# Reading a minibinder interface on transcription factor E

The target, transcription factor E from Desulfurococcaceae (possibly one domain of it): MKLSKTARAEDTLVEEDGEVLEVLEDLVRGVYGEPGLKLLRFMLEHGYVAEELLTRDTGIKSNEGRRILQKMSEENIVVPGKLRTGDGVLHIWRLNKPGLRSAVLMRLRKAREKLAARLSFEAGNIVYECPRCGKRYTLDEAYVNDFICPSDGEVLVESNKGEAVRVLQESISRIDALIRRLERVRE

The starting 68-residue minibinder: MSRKKEIEEQELESLVVRFEEKAKKGASQKELREMAEEILRRVEEAGLSEERKREILILIFIFFSDLQ

Folding the sequences together gives this model.
């Protein structure tokens, strides 16, 4: 008897929460550009894409398409496979449908972590900035340099901390709302 | 949509295009961060559809997720 893992069954969770797919499309376009979005849409529509037929089926150069598919695999968006035909074997890629929600959430949680770190820095420090090169300094760093940019000699100015904090807080609120919507667990 | 909202939308979209171009060309993280924060400041005030707002926000979230 092996009901041991209490049926944390690898269910087919990703049955197209439509928002998961919309966010995935936005992510793929942002990371991989229009070629990546085209590959994603092709796999959604046709079930898979074959490496041997990439240019015919999608217009994407073979080397670029393989590179994008390999990177998407590293983010758990696609999985490799083989399709046996009368003429041989095609090397294909399919969407990792059960893992798409998790892949999207992993990227969003990483972004949220970085936004929170930025907010903590802005809220916890008086920040000075070089108006010429844009480098930012804590009060202690600025003081050690007599409030002069060590790279270019410009006088450092205090950054508008309240605006930055507000923007970061609003962004975190937005990404948290999105994460919560995508985390919805089916019973 | 008011004319003021249309102008704000056009300016925001231009900034997004420039952000993407500078990211491709390897602009500094400080420059890209400043552009990203400006985009975030504007995204709620422009007369954009909710779908377009999400697209822009996701682009910015990608930038932050790739830091370090």
């Amino acid at each position: 008897m092996k009901l041991s893992k209490t049926a944390r069954a690898e269910d087919t969770l990703v049955e197209e929460d439509g928002e998961v797919l919309e966010v995935l499309e936005d992510l793929v376009r942002g990371v991989y550009g229009e070629p990546g979005l085209k590959l994603l849409r092709f796999m959604l529509e046709h079930g898979y894409v074959a490496e041997e037929l990439l240019t015919r089926d999608t217009g994407i150069k073979s080397n670029e398409g393989r590179r994008i598919l390999q990177k998407m695999s590293e983010e758990n968006i696609v999985v490799p496979g083989k399709l046996r035909t009368g003429d041989g074997v095609l090397h294909i890629w399919r969407l990792n449908k059960p893992g798409l929600r998790s892949a999207v959430l992993m990227r969003l949680r990483k972004a949220r972590e970085k936004l929170a770190a930025r907010l903590s820095f802005e809220a916890g420090n008086i920040v000075y900035e070089c108006p010429r090169c844009g480098k930012r300094y804590t009060l202690d760093e600025a003081y050690v340099n007599d409030f002069i940019c060590p790279s270019d000699g410009e006088v450092l100015v205090e950054s508008n901390k309240g605006e930055a904090v507000r923007v970061l807080q609003e962004s975190i609120s937005r990404i948290d709302a999105l994460i919560r919507r995508l985390e919805r667990v089916r019973e | 949509m008011s004319r003021k909202k249309e102008i704000e939308e056009q300016e925001l979209e231009s900034l997004v295009v420039r952000f993407e171009e500078k990211a491709k060309k390897g602009a500094s993280q400080k420059e890209l961060r400043e552009m990203a924060e400006e985009i975030l400041r504007r995204v709620e005030e422009a007369g954009l559809s909710e779908e377009r707002k999400r697209e822009i926000l996701i682009l910015i979230f990608i930038f932050f997720s790739d830091l370090q």

The site is helical, formed by target residues within 22–31, 107–122 and 163–178. All structures and shifts in binding here are computed, not measured. Each mutant alters the binder and is compared with the baseline, the best design so far.

## 1. What does I58N do in helix 3?

The mutant ranks far lower. I58 lies against target D26 and L27; asparagine hydrogen-bonds to D26 but leaves L27. The polar bond apparently cannot replace the nonpolar contact.

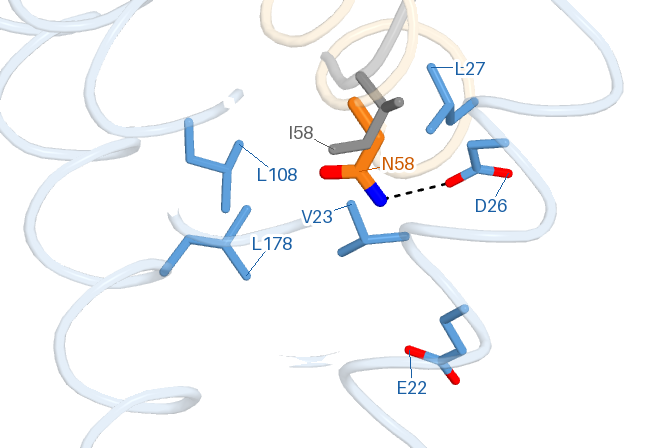
I58N near target D26 and L27, with the old side chain gray, the new one orange and target residues blue. Here and below, any dashes link polar atoms that lie close in one sampled model; a bond that most other predictions lack is treated as absent in the text.

## 2. How does R33E+F61K, spanning helices 2 and 3, fare?

Predicted affinity falls sharply, and no reliable binding arrangement emerges. Binder R33 sits near like-charged target R118, while binder F61 rests on target L115 and I175. Putting lysine against those hydrophobic residues is a plausible cause, though this pair cannot establish it.

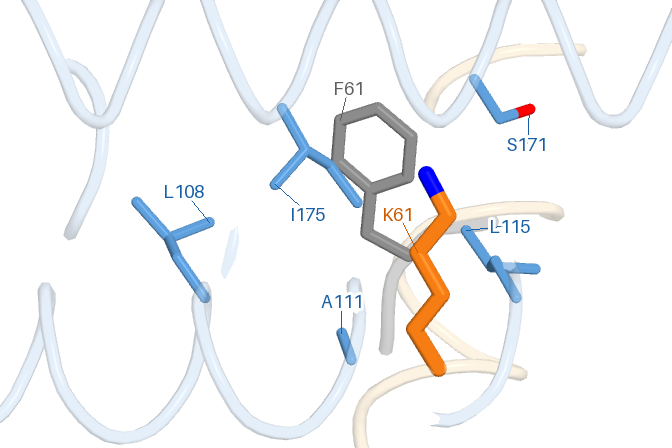
F61K with target A111, L115 and I175.

## 3. What follows from L40A+S65T in helices 2 and 3?

This mutant scores far below the baseline. Alanine hardly reaches target V167 and S171, which leucine covers. Threonine still touches target R107 but lacks serine's hydrogen bond to it. Either loss could matter.

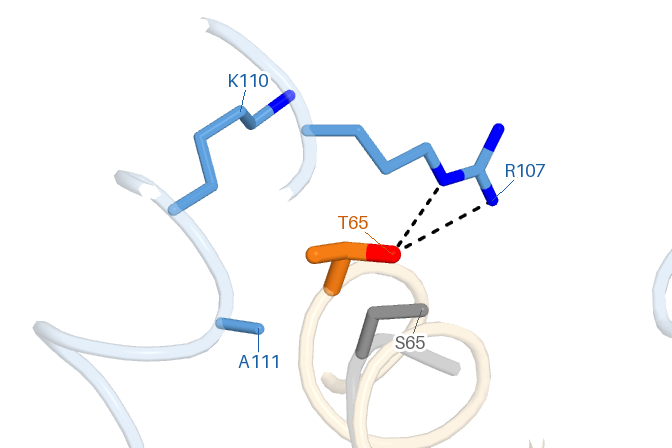
S65T beside target R107, K110 and A111.

## 4. How does helix 3 respond to E55Y?

Predicted affinity is about level, so the baseline stays. Tyrosine removes a like-charge pairing with target D26 and lies against D26 and R29. Elsewhere, salt bridges to target R29 and R118 disappear as one to E163 forms, so gains and losses may cancel.

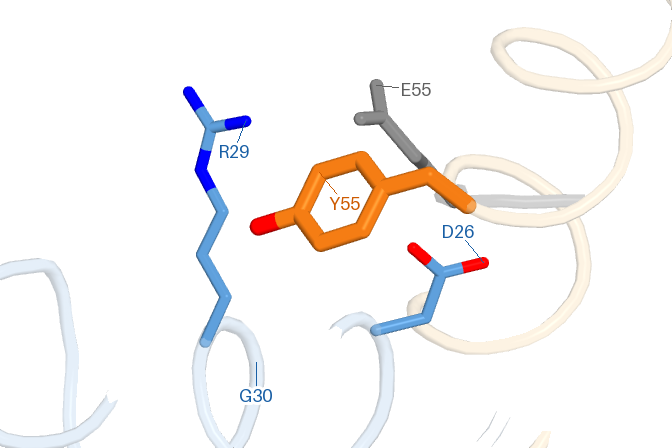
E55Y alongside target D26 and R29.

## 5. Where does K30Y+S65D, in helices 2 and 3, rank?

It ranks lower. Binder position 30 trades target G134 and K135 for E129. Aspartate forms salt bridges with target R107 and K114 but loses serine's contact with K110. The charges look well matched, so the contacts offer no clear explanation.

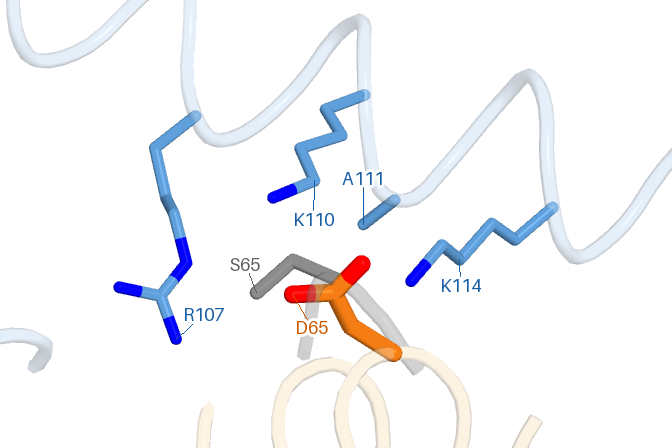
S65D among target R107, K110, A111 and K114.

## 6. What does F61K do by itself?

The mutant is predicted to bind far more weakly, with no dependable placement on the target. This helix 3 change suffices for a large loss, probably because a charged lysine cannot replace the ring covering target L115 and I175.

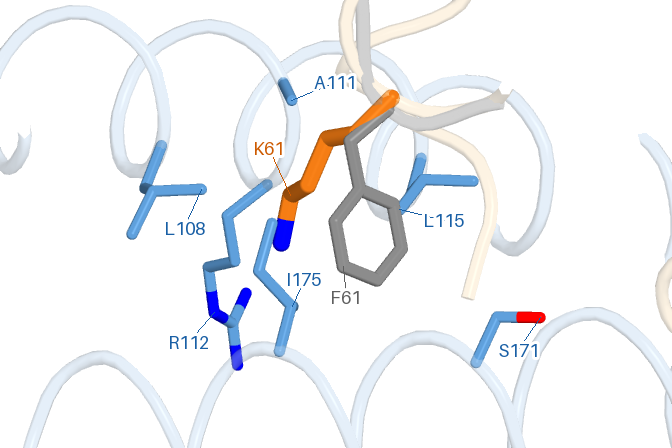
F61K overlaid near target L115 and I175.

## 7. What happens with E37W+E44Q in helix 2?

The pair is inferior by the score. Tryptophan gives up a salt bridge with target R118 to lie on A164, V167 and L168. Glutamine gives up one with target R174 and touches E170. The added nonpolar contact may not cover these losses, but the changes cannot be separated.

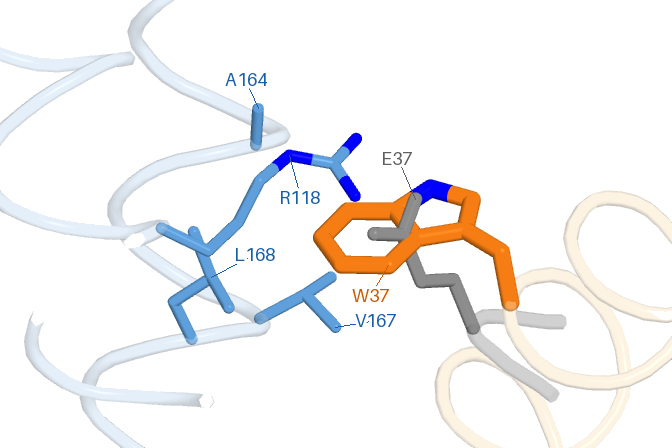
E37W facing target R118, A164, V167 and L168.

## 8. How does R41P play out in helix 2?

Predicted affinity falls. Arginine rests on target E163 and V167, whereas proline only grazes R166 and V167. The salt bridge from binder E37 to target R118 also goes. Proline lacks a backbone NH and may disturb the helix.

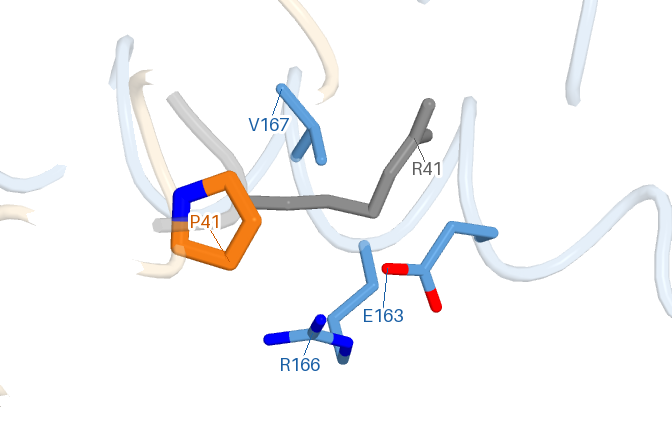
R41P near target E163, R166 and V167.

## 9. What comes of E20K+L57M in helices 1 and 3?

The mutant scores below the baseline. Methionine makes fuller contact with target R174 than leucine does, but lysine loses glutamate's salt bridge to target R29. The charge reversal could be responsible, though it is not tested alone.

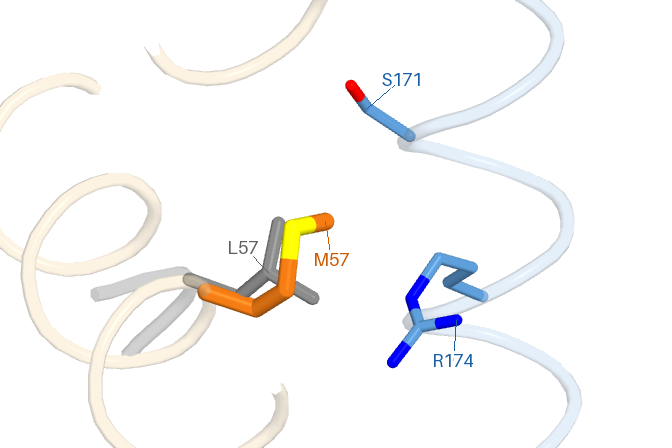
L57M beside target S171 and R174.

## 10. What is the effect of E44F in helix 2?

It ranks about even and is not kept. The binder shifts, exchanging the salt bridge to target R174 for ring contacts with target R118, R136, A164, V167 and L168. Contacts with target S171 and D26 are lost elsewhere, perhaps offsetting the gain.

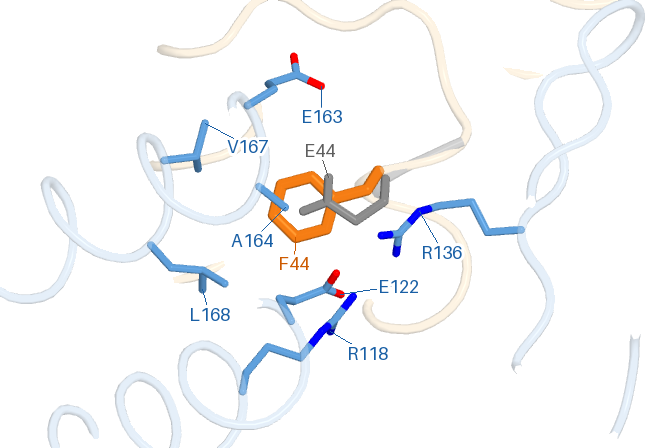
E44F with target R118, R136, A164, V167 and L168.

## 11. What does Q68P do at the C-terminal tail?

Predicted affinity rises, and this mutant becomes the baseline. Both residues only brush target K114, so direct contact explains little. Elsewhere, binder K30 gains a hydrogen bond to the target R136 backbone, and binder F61 reaches target A111. Proline may help by restraining the tail.

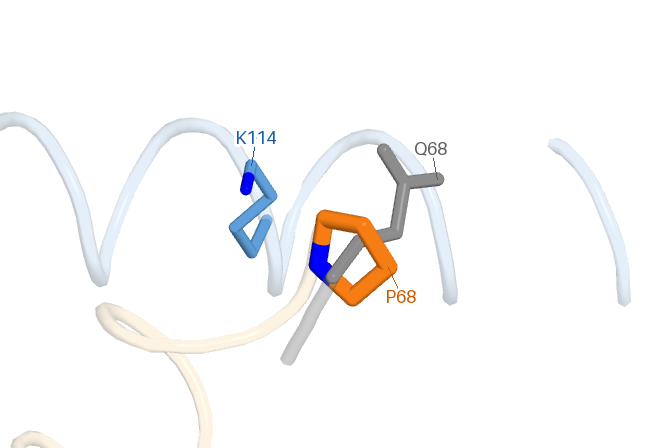
Q68P next to target K114.

## 12. How does R54K+F61K in helix 3 compare?

It is far inferior by the score. The binder sits differently, and position 54 loses its salt bridges to target E22 and D26. Binder K61 pairs with target E129, away from the hydrophobic patch. F61K alone already carries a large penalty, so R54K's share is unknown.

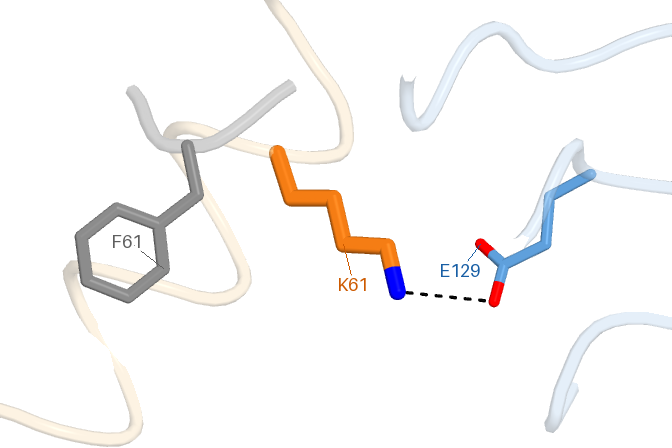
F61K with target E129.

## 13. What results from E37Y+R41K in helix 2?

The mutant is predicted to bind more tightly and becomes the baseline, retaining Q68P. Glutamate at 37 pairs with target R118 but lies near like-charged E122. Tyrosine hydrogen-bonds to both and covers target A164, V167 and L168. Position 41 moves from target V167 to E163. Tyrosine's combination of ring and hydroxyl plausibly suits this mixed surface, but the credit belongs to the pair.

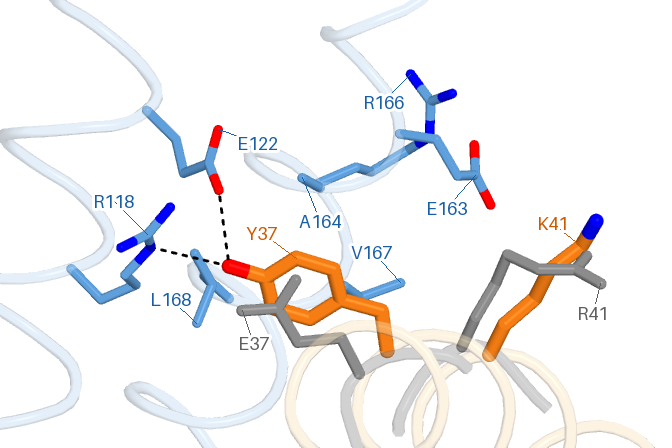
E37Y+R41K with target R118, E122, E163, A164, V167 and L168.

## 14. How does Y37K+R54F, in helices 2 and 3, score?

It scores far below the baseline, and the model finds no convincing complex. The changes remove both the ring that reaches target R118, E122 and V167 and the arginine that pairs with target E22 and D26. Either could account for the loss.

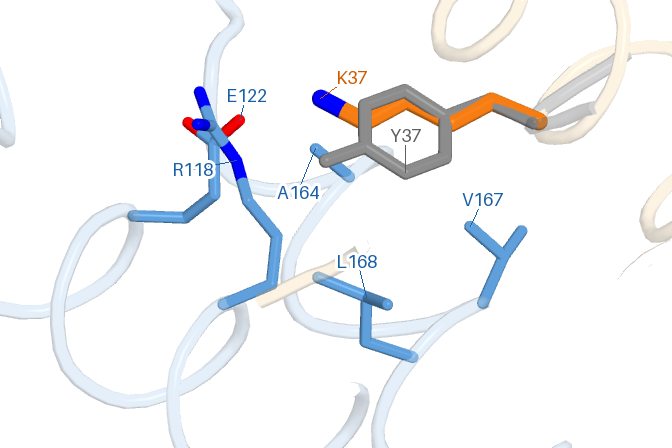
Y37K overlaid near target R118, E122 and V167.

## 15. What happens to helix 3 with F64L?

Predicted affinity falls steeply. Phenylalanine contacts target K114, L115, R118 and L168; leucine only skims L115, R118 and S171. The binder shifts, and its Y37 loses both hydrogen bonds. Hydrophobicity alone seems insufficient without the ring's size and shape.

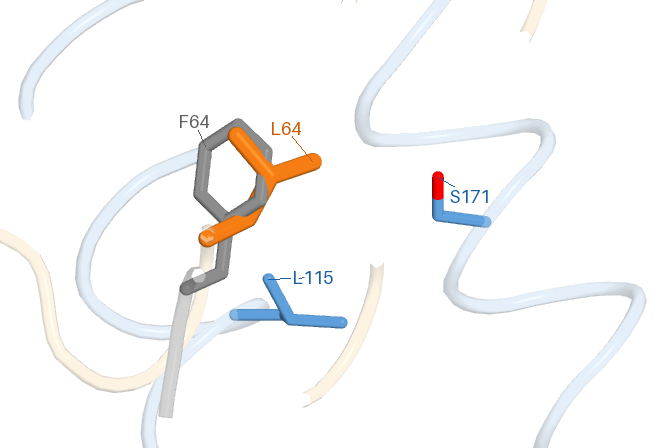
F64L near target L115 and S171.

## 16. Where does R33T+E55K, in helices 2 and 3, land?

It ranks lower. Threonine removes a like-charge pairing with target R118, along with most of that contact. Lysine gains a salt bridge to target D26 but forfeits glutamate's bridge to R29. Relieving repulsion may not repay the lost contacts.

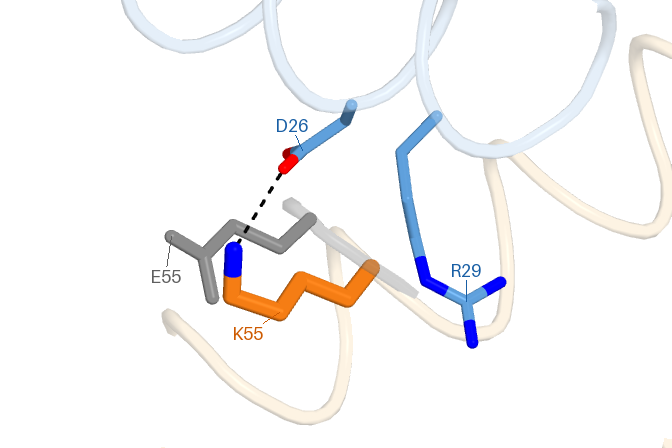
E55K with target D26 and R29.

## 17. What does L40H+P68Q do across helix 2 and the tail?

The mutant is predicted to bind much more weakly. Histidine keeps leucine's contact with target V167, touches E170 and hydrogen-bonds to S171. Glutamine loses the backbone hydrogen bond to target K114 that proline makes in this baseline. Undoing Q68P probably contributes, and histidine's polarity may too.

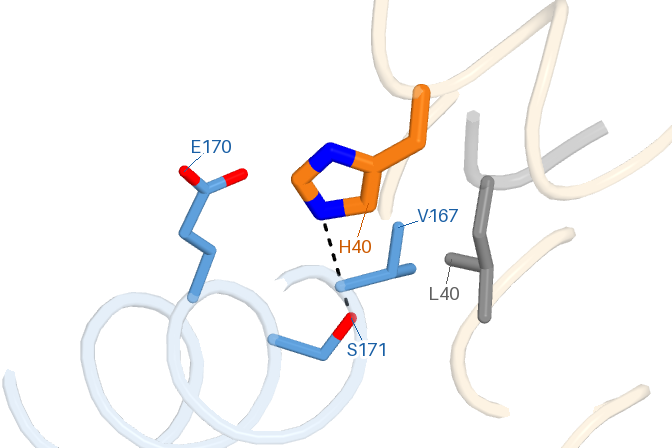
L40H facing target V167, E170 and S171.

## 18. What is the result of R54H in helix 3?

Predicted affinity falls. Histidine touches target L178 instead of forming salt bridges with E22 and D26. Shorter and mostly neutral, it probably cannot serve this acidic pair as arginine does.

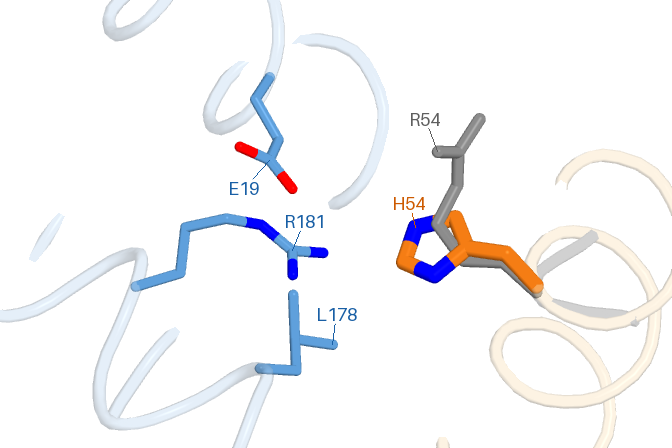
R54H near target E19, L178 and R181.

## What this target asks of a binder

The best design, E37Y+R41K+Q68P, ranks far higher than the start and has a confidently predicted interface: MSRKKEIEEQELESLVVRFEEKAKKGASQKELREMAYEILKRVEEAGLSEERKREILILIFIFFSDLP

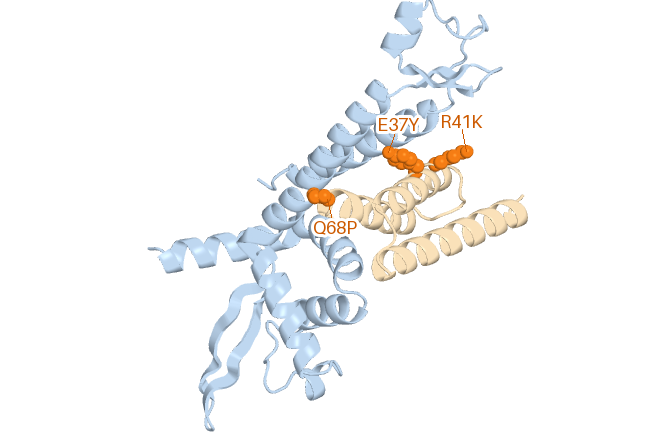
The final complex, with the target pale blue, the binder pale orange and changed side chains as orange spheres.

The predictions favor a hydrophobic core on binder helix 3: I58 against target L27, F61 against L115 and I175, and F64 against L115 and L168. Binder I62 also joins this core but is untested. At the edge, they favor arginine at binder 54 for target E22 and D26, and proline in the tail at 68.

On helix 2, they favor Y37 together with K41, the tyrosine combining nonpolar contact with hydrogen bonds. Binder L40, on target V167, and S65, bonded to target R107, look worth keeping, though they are altered only in pairs. Binder positions 44 and 55 each tolerate an aromatic residue without gain.

The predictions argue against polar or charged residues at binder 58 and 61, a smaller side chain at 64, and proline at 41. A new hydrogen bond or salt bridge is no reason to give up nonpolar packing here.